A binder for this site on 2-dehydro-3-deoxy-phosphogluconate aldolase from Gammaproteobacteria has a double chemical problem. It must cover nonpolar side chains on a helix and a neighbouring strand, while supplying hydrogen-bond partners for that strand's polar backbone.

Target sequence: MKNWKTSAEAILTTGPVVPVIVVNKLEHAVPMAKALVAGGVRVLEVTLRTACAMDAIRAIAKEVPEAIVGAGTVLNPQQLAEVTEAGAQFAISPGLTEPLLKAATEGTIPLIPGISTVSELMLGMDYGLKAFKFFPAEANGGTQKRCRRLPGRSLRYVSARPAASLRQTIVTIWR

Starting minibinder, 76 residues: DDDDDEEELKEILKLIAKAAKEIKKFIKKNDDFKNPKELSPNKEIEVKVKGKDIEVTFIAKAIKLVKTSDGKIYIV

A model of the two together, with the target as the first chain:
């Protein structure tokens, strides 16, 4: 993507793991980021699910420059613009829409959208995206289900809820 | 209450730093993560460190990449 300061691939390959972080108190953001960096983990996905998340991203970006802070749970173009202004170096969304994809192509930071189907993958690729986060659709099914292959989806089997705790796969596609 | 919160924060920060180090060590020592040749569902690691006001979830997977003759890359 021409306007992106850093490619999604460069960010995702900086280290072996990208932790997903929930911060409920702003004063914890910088100490937490420093702890992760001290442990050797620099790429940090801070979710937008809490009231202080935007301020947490801003504080980490300013006070922990060795960290590569990004935003998780970005849902729309306005949030993408807000996290970019706050100093996020990447954005992760649980899904994708054309408005979000268009905003990403016009913005300065990479978007790594969530996908569950081949059609979503194709849509993201049509906008020039090369990296995706895979969310198996079966992970959100009933209380107990056997894993199975789904048409037009990843060839992986996943167990179902209550562990609606996400099992996430980062999918990287180069042209 | 503030004293309890400060002690909990100190404890959780130590656990976060330790988990980050242990996961990094494990991935560096495991050839399947370092040089993945094919996807394996059994090579996924999830570690969660959860405190009162902060939660960090580490997820790591081995991934296989396939490059087609037209230059497209697919994850299998």
């Amino acid at each position: 993507m021409k306007n992106w300061k850093t490619s999604a691939e460069a960010i995702l390959t900086t280290g072996p793991v990208v932790p997903v972080i929930v911060v409920n108190k702003l004063e914890h953001a910088v100490p937490m980021a420093k702890a992760l960096v001290a442990g050797g983990v620099r790429v940090l996905e801070v979710t937008l699910r809490t009231a202080c998340a935007m301020d947490a991203i801003r504080a980490i970006a300013k006070e922990v420059p060795e960290a590569i802070v990004g935003a998780g749970t970005v849902l729309n173009p306005q949030q993408l613009a807000e996290v970019t202004e706050a100093g996020a170096q990447f954005a992760i969304s649980p899904g994708l829409t054309e408005p979000l994809l268009k905003a990403a192509t016009e913005g300065t930071i990479p978007l790594i959208p969530g996908i569950s189907t081949v059609s979503e993958l194709m849509l993201g690729m049509d906008y020039g995206l090369k990296a995706f986060k895979f969310f198996p659709a079966e992970a959100n099914g009933g209380t107990q289900k056997r894993c199975r292959r789904l048409p037009g989806r990843s060839l992986r089997y996943v167990s179902a809820r209550p562990a609606a705790s996400l099992r996430q796969t980062i999918v990287t596609i180069w042209r | 209450d503030d004293d309890d919160d400060e002690e909990e924060l100190k404890e959780i920060l130590k656990l976060i730093a330790k988990a980050a180090k242990e996961i990094k060590k494990f991935i560096k020592k495991n050839d399947d993560f370092k040089n993945p040749k094919e996807l394996s569902p059994n090579k996924e690691i999830e570690v969660k460190v959860k405190g009162k006001d902060i939660e960090v979830t580490f997820i790591a997977k081995a991934i296989k990449l396939v490059k087609t003759s037209d230059g497209k890359i697919y994850i299998v």

All structures here are computed, and whether a mutation raises or lowers binding is a prediction that no measurement has confirmed.

Initially, the binder's helix lays Leu13, Ile16 and Ala17 against the target helix spanning Pro31 to Leu36. Binder Asp53, Glu55 and Thr57 form backbone hydrogen bonds with target Asn24, Val22 and Val20. Each mutant is compared with the parent, the best design so far.

What does I16V+D53W do to the starting design?

Prediction: Computed binding goes down sharply, and the parent stays. In the parent, Ile16 rests on target Ala35 and Leu36, and binder Asp53 forms a salt bridge with target Lys25. Valine shortens the first side chain, while tryptophan replaces the second's charge with bulk. Either could be costly, but the mutant cannot be placed reliably on the target.

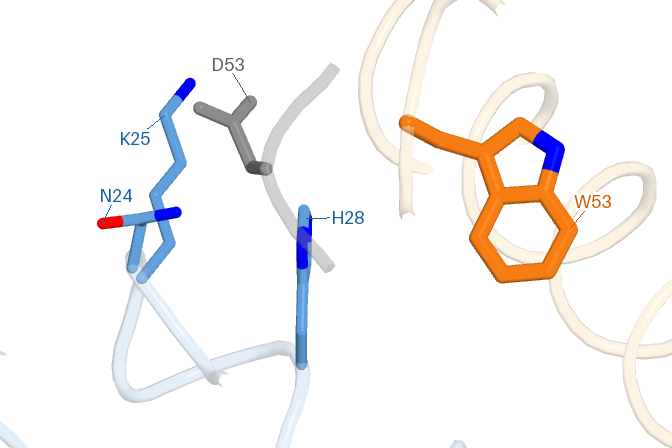
D53W laid onto the parent's pose near target Asn24, Lys25 and His28, with the old side chain gray, the new one orange and target residues blue. Throughout, dashed lines are the polar contacts of just the one model drawn; the text goes by what most predictions agree on, which may be fewer bonds.

How does L13F+A60S+I75L fare?

Prediction: It is far inferior by the score and is discarded. The parent's Leu13 sits among target Pro31, Met32 and Ala35, its Ala60 grazes target Pro16, and its Ile75 meets target Thr172. A phenyl ring may be too large for the space between the helices, though without a dependable model of this complex the cause remains open.

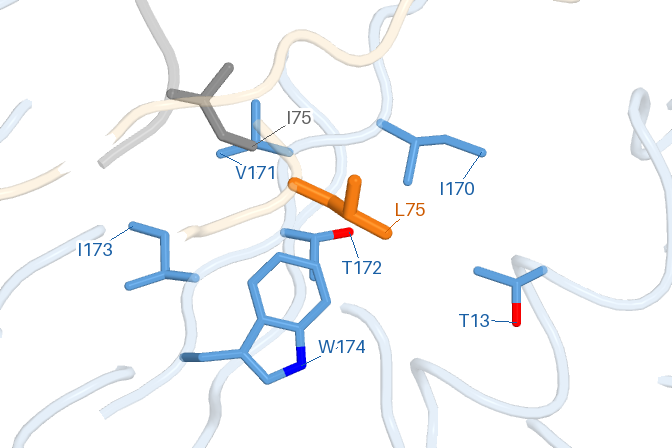
I75L laid onto the parent's pose, near target Thr172, Ile173 and Trp174.

What follows from E44D+E46D+E55F?

Prediction: Computed binding goes far down, so none is kept. Binder Glu44 and Glu46 have little or no target contact in the parent, whereas Glu55 pairs with target Val22 through its backbone. Phenylalanine could in principle keep that pairing, and the mutant has no trustworthy pose, so the contacts leave the loss unexplained.

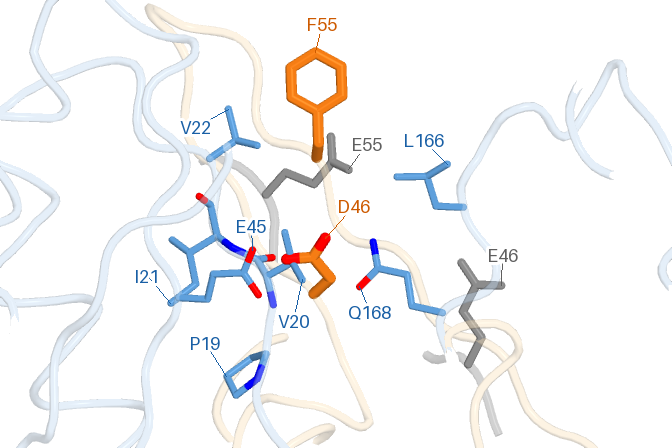
E55F and E46D laid onto the parent's pose, with target residues including Val20, Ile21 and Val22.

Does N42L alone make a difference?

Prediction: The mutant is superior by the score and becomes the parent. Asn42, in a binder loop, has no lasting target contact, and leucine only brushes target Ala163. However, the binder shifts, bringing its Ile23 onto target Val17 and its Val76 onto target Lys133. The benefit may come from this repositioning more than from the leucine's own contact.

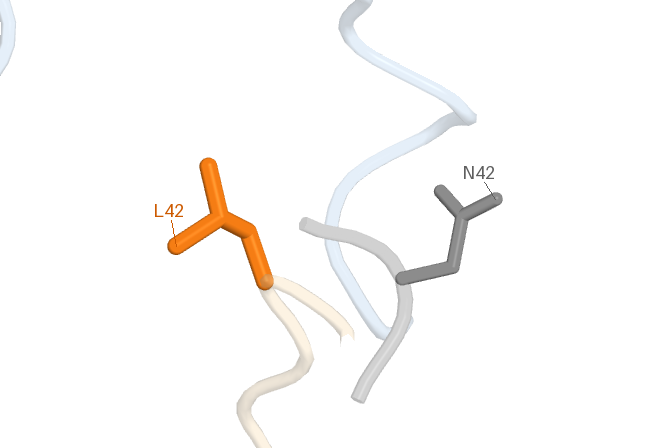
N42L with the old binder laid onto the new pose and no target residue close enough to draw.

What happens with A17E+I23M, both in the binder's helix?

Prediction: Computed binding goes up, and both are carried forward. Binder Glu17 keeps alanine's contact with target Ala35 and also reaches Ala38, plausibly using the nonpolar stem of its longer side chain. Binder Met23 lies on target Val17, as isoleucine does. The pose moves, and binder Glu11 gains a salt bridge to target Arg175. Neither mutation can be credited separately.

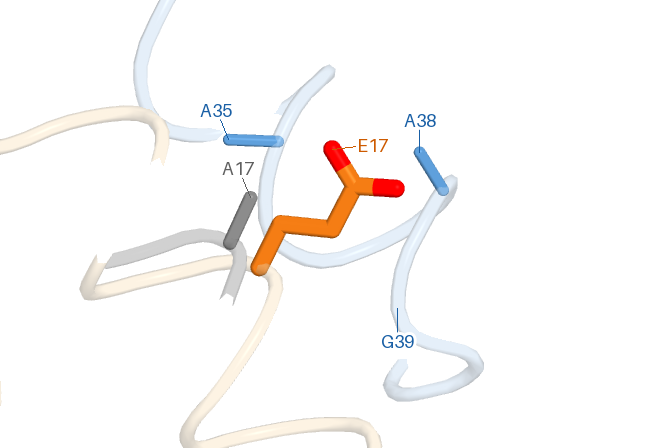
A17E beside target Ala35, Ala38 and Gly39.

How does L9F+S40A+K72P compare?

Prediction: Superior by the score, it becomes the parent. In the binder's helix, Phe9 covers target Pro31 as well as the His28 that leucine touches, and a broad aromatic face may suit these ring-shaped neighbours. Binder position 40 stays off the target, while 72 still just skims target Lys130. As the pose adjusts, binder Lys24 engages target Gly40 and binder Ile54 meets target Val23. The binder's Glu11 salt bridge disappears, and its Asp53 and Ile54 leave target His28. Phe9 is a plausible contributor, but it is not isolated.

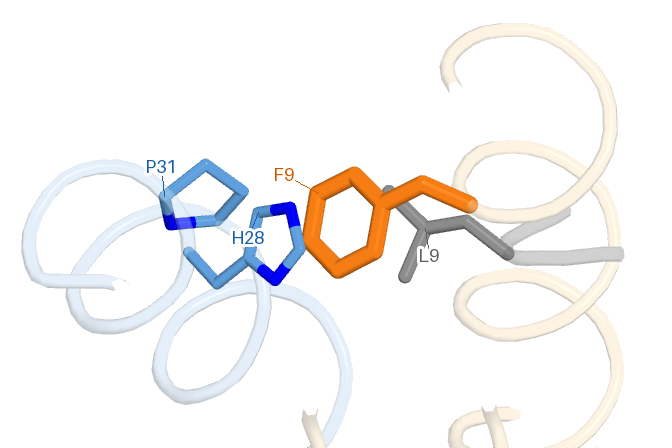
L9F beside target His28 and Pro31.

What is the effect of L39N+K61Y+L65I?

Prediction: Computed binding goes up, and all three are retained. In the parent, Lys61 on the second strand only grazes target Phe134. Tyrosine there nestles against target Leu12, Pro16 and Val18, hydrogen-bonds to the Leu12 backbone, and pairs its own backbone with that of Pro16. A ring with a polar tip seems well suited to nonpolar side chains beside exposed backbone. In the shifted pose, binder Val56 gains target Pro19, while binder Lys24 loses its hydrogen bond to target Gly40. Binder positions 39 and 65 make no steady contact before or after, though they could act indirectly.

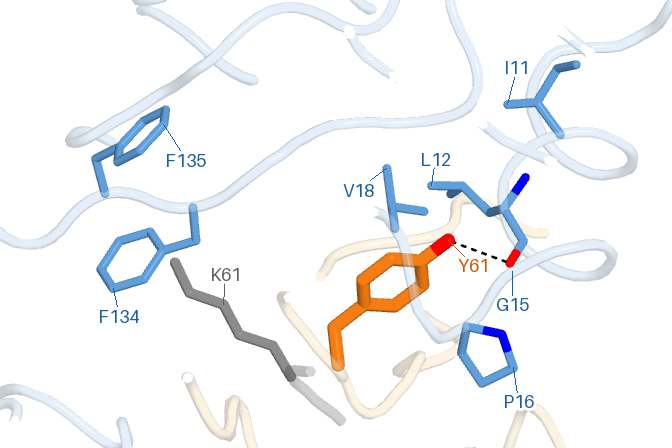
K61Y among target residues including Leu12, Pro16 and Val18.

Does I54L alter the picture?

Prediction: Computed binding is about unchanged, and the parent keeps Ile54. Despite a shift in pose, either isomer at this binder strand position touches target Val23 and Met32, consistent with their similar size and nonpolar character.

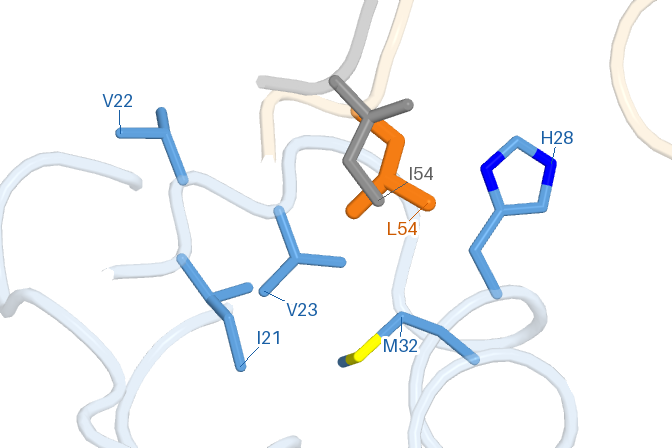
I54L with target Ile21, Val22, Val23, His28 and Met32.

What does Y74K do?

Prediction: This mutant is inferior by the score and is dropped. Tyr74, on the binder's fourth strand, lies against target Glu9 and Ala131 and makes backbone hydrogen bonds with target Lys130 and Phe132. Lysine holds none of these, which suggests that the ring's packing keeps the backbone in place for pairing. The binder also moves, gaining a contact with target Phe134 but losing others at target Thr13, Val17 and Val41.

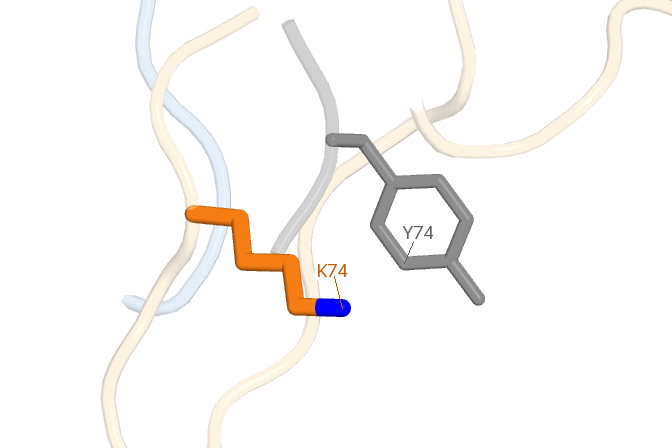
Y74K with the old binder laid onto the new pose and no target residue near enough to show.

How does I54L+V66I turn out?

Prediction: Computed binding goes down steeply, and the parent stands. Where binder Ile54 sits against target Val23 and Met32, Leu54 now only skims Val22, His28 and Met32. Binder position 66, on the third strand, has no steady contact in either form. Since I54L alone is neutral, V66I or the combination may disturb how the binder sits, and a new contact between binder Ile75 and target Phe132 does not make up for it.

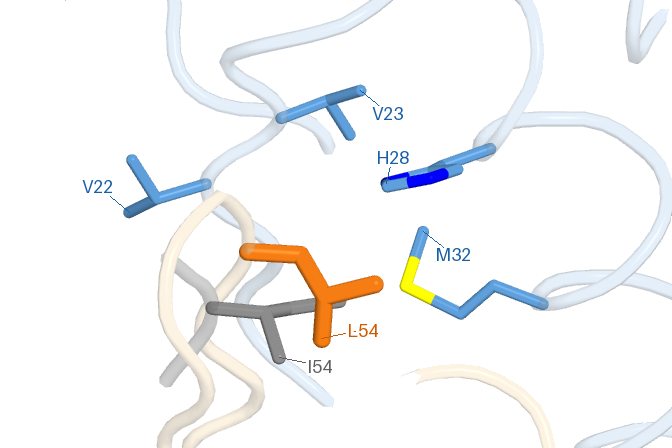
I54L with target Val22, Val23, His28 and Met32.

What comes of E44T+K64S+D70N?

Prediction: The mutant is roughly level by the score and is not adopted. Binder position 44 trades a faint touch on target Lys133 for one on Val158, and binder position 64 stays clear. Binder Asn70 keeps aspartate's hydrogen bond to target Lys130, as might be expected of a bond made through the backbone.

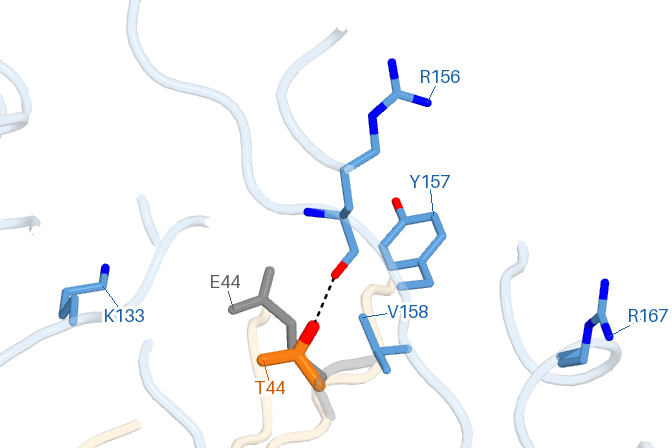
E44T near target residues including Lys133, Tyr157 and Val158.

Where does E11K+L15E+E44T leave the design?

Prediction: Computed binding holds about steady, so the parent remains. The charge reversal at binder position 11 involves no lasting target contact. Binder Glu15 newly grazes target Leu150, and binder Thr44 brushes target Ala160 and Ser159 in place of Lys133. These peripheral touches, and a new contact between binder Ile59 and target Val20, bring no net gain.

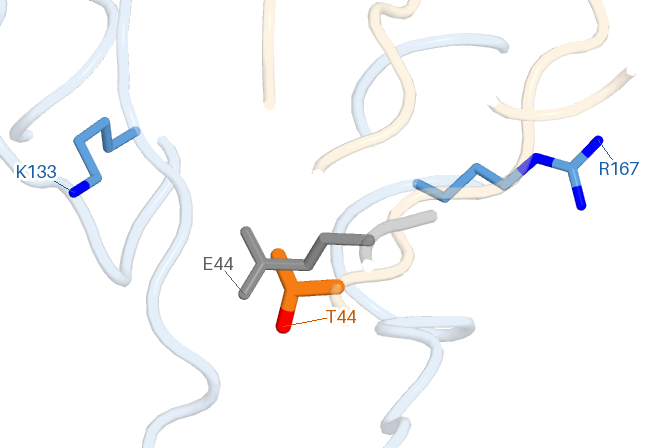
E44T with target Lys133 and Arg167.

What is the result of P36L+K43H+D53N?

Prediction: By the score it is far inferior, and it is set aside. Binder Asn53 keeps the backbone bond to target Asn24 and still touches Lys25, but without a charge it loses the salt bridge. Replacing binder Pro36 removes a contact with target Thr13 and may loosen that loop. Binder position 43 remains out of contact, and binder Ile27 slips off target Val17. Both mutants that remove the Asp53 charge fare much worse, although neither isolates it.

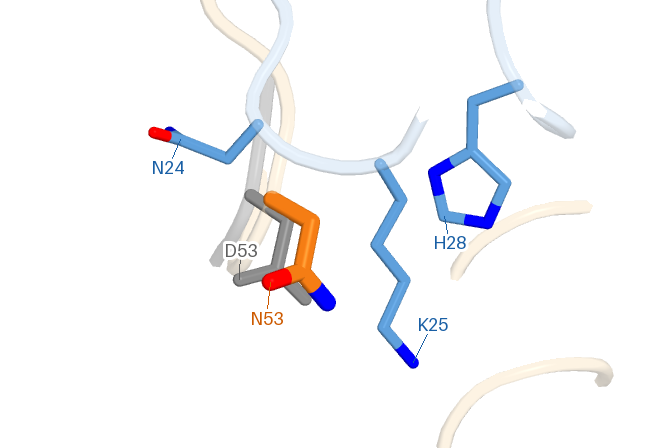
D53N beside target Asn24, Lys25 and His28.

How does the design respond to E17K+Y61F+P72E?

Prediction: Computed binding goes down, and the parent is kept. Binder Phe61 loses all of tyrosine's contacts with target Leu12, Pro16 and Val18, suggesting that the hydroxyl anchors the ring. Yet binder Lys17 also gives up target Ala35, keeping only Ala38, so the cause may be shared. Binder position 72 still grazes target Lys130, and the altered pose sheds packing at target Thr13, Val17 and Pro19.

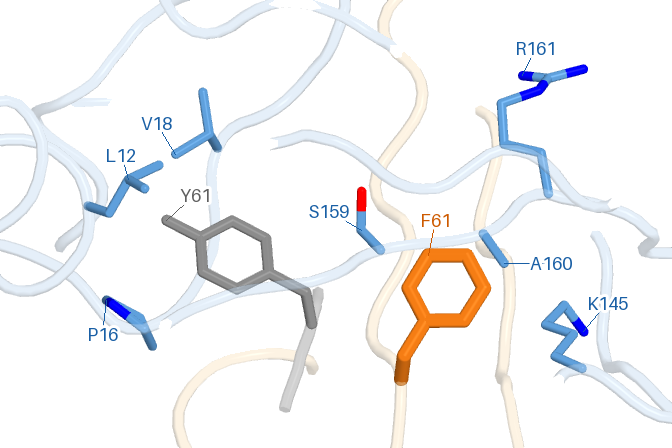
Y61F with target residues including Leu12, Pro16 and Val18.

What does L15E+N35K+E44I change?

Prediction: It is about even with the parent by the score and is not carried forward. Binder Glu15 forms a salt bridge with target Arg156, where leucine has no contact. Binder Ile44 exchanges a light touch on target Lys133 for packing and backbone pairing with Arg161, while binder position 35 stays free. Further contacts appear at target Arg153 and Ala160. Why these additions bring no gain is unclear, though exposed salt bridges often barely repay the cost of shedding water.

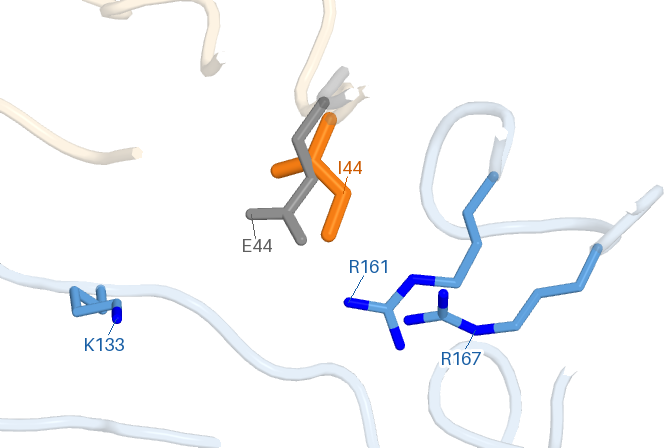
E44I with target Lys133, Arg161 and Arg167.

What does V66I do alone?

Prediction: Computed binding is essentially unchanged, and the parent keeps Val66. The pose shifts, but neither side chain has a steady target contact. Thus V66I and I54L are each tolerated, yet very costly together. The contacts do not reveal why, but conservative mutations evidently need not add up simply.

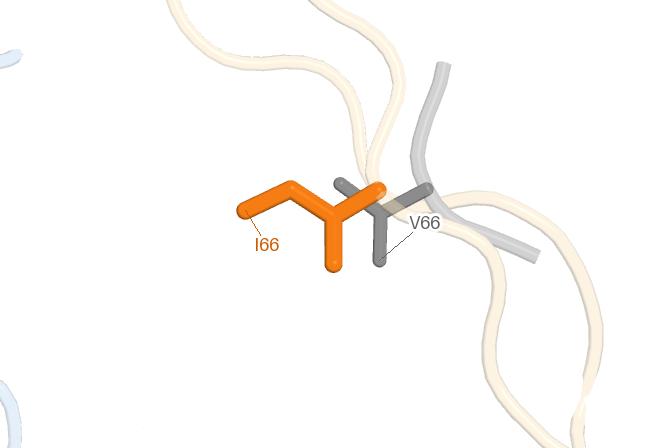
V66I, with no target residue close enough to draw.

The best design overall carries L9F+A17E+I23M+L39N+S40A+N42L+K61Y+L65I+K72P. It is far superior to the start by the score, and its interface is predicted with confidence.

Final sequence: DDDDDEEEFKEILKLIEKAAKEMKKFIKKNDDFKNPKENAPLKEIEVKVKGKDIEVTFIAYAIKIVKTSDGPIYIV

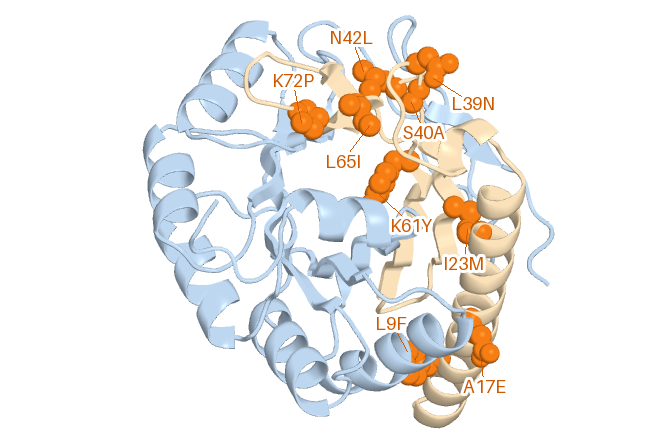
The whole final complex, with the target pale blue, the binder pale orange and side chains that differ from the start as orange spheres.

For this target, the predictions favor a binder that pairs backbone with two stretches of the chain and covers the nonpolar surface beside them. Binder residues 53, 55, 57, 59 and 61 pair along the target from Asn24 back to Pro16, while binder Tyr74 and Val76 pair with target Lys130, Phe132 and Phe134. Hydrophobic side chains at binder positions 54, 56 and 58 supply the packing along the first stretch.

On the binder's helix, the favored design sets Phe9 against target His28 and Pro31, aliphatic Leu13 and Ile16 against the target helix, and small Ala20 against target Gly39. Its longer Glu17 reaches target Ala38, and its nonpolar Met23 covers target Val17. In the binder's loop, leucine is preferred to asparagine at 42 and ends up on target Phe134. Tyrosine is preferred to lysine at binder position 74. Combined mutations also point, less directly, to tyrosine with its hydroxyl at 61, proline at 36, and a negative charge at 53 facing target Lys25.

The predictions argue against removing those tyrosines or that charge, and against combining I54L with V66I. Mutants that include a ring at binder position 13 or 55, or a shorter side chain at 16, also fare poorly, though the individual causes are unresolved. Extra peripheral contacts around binder positions 15 and 44 bring no evident gain in computed binding.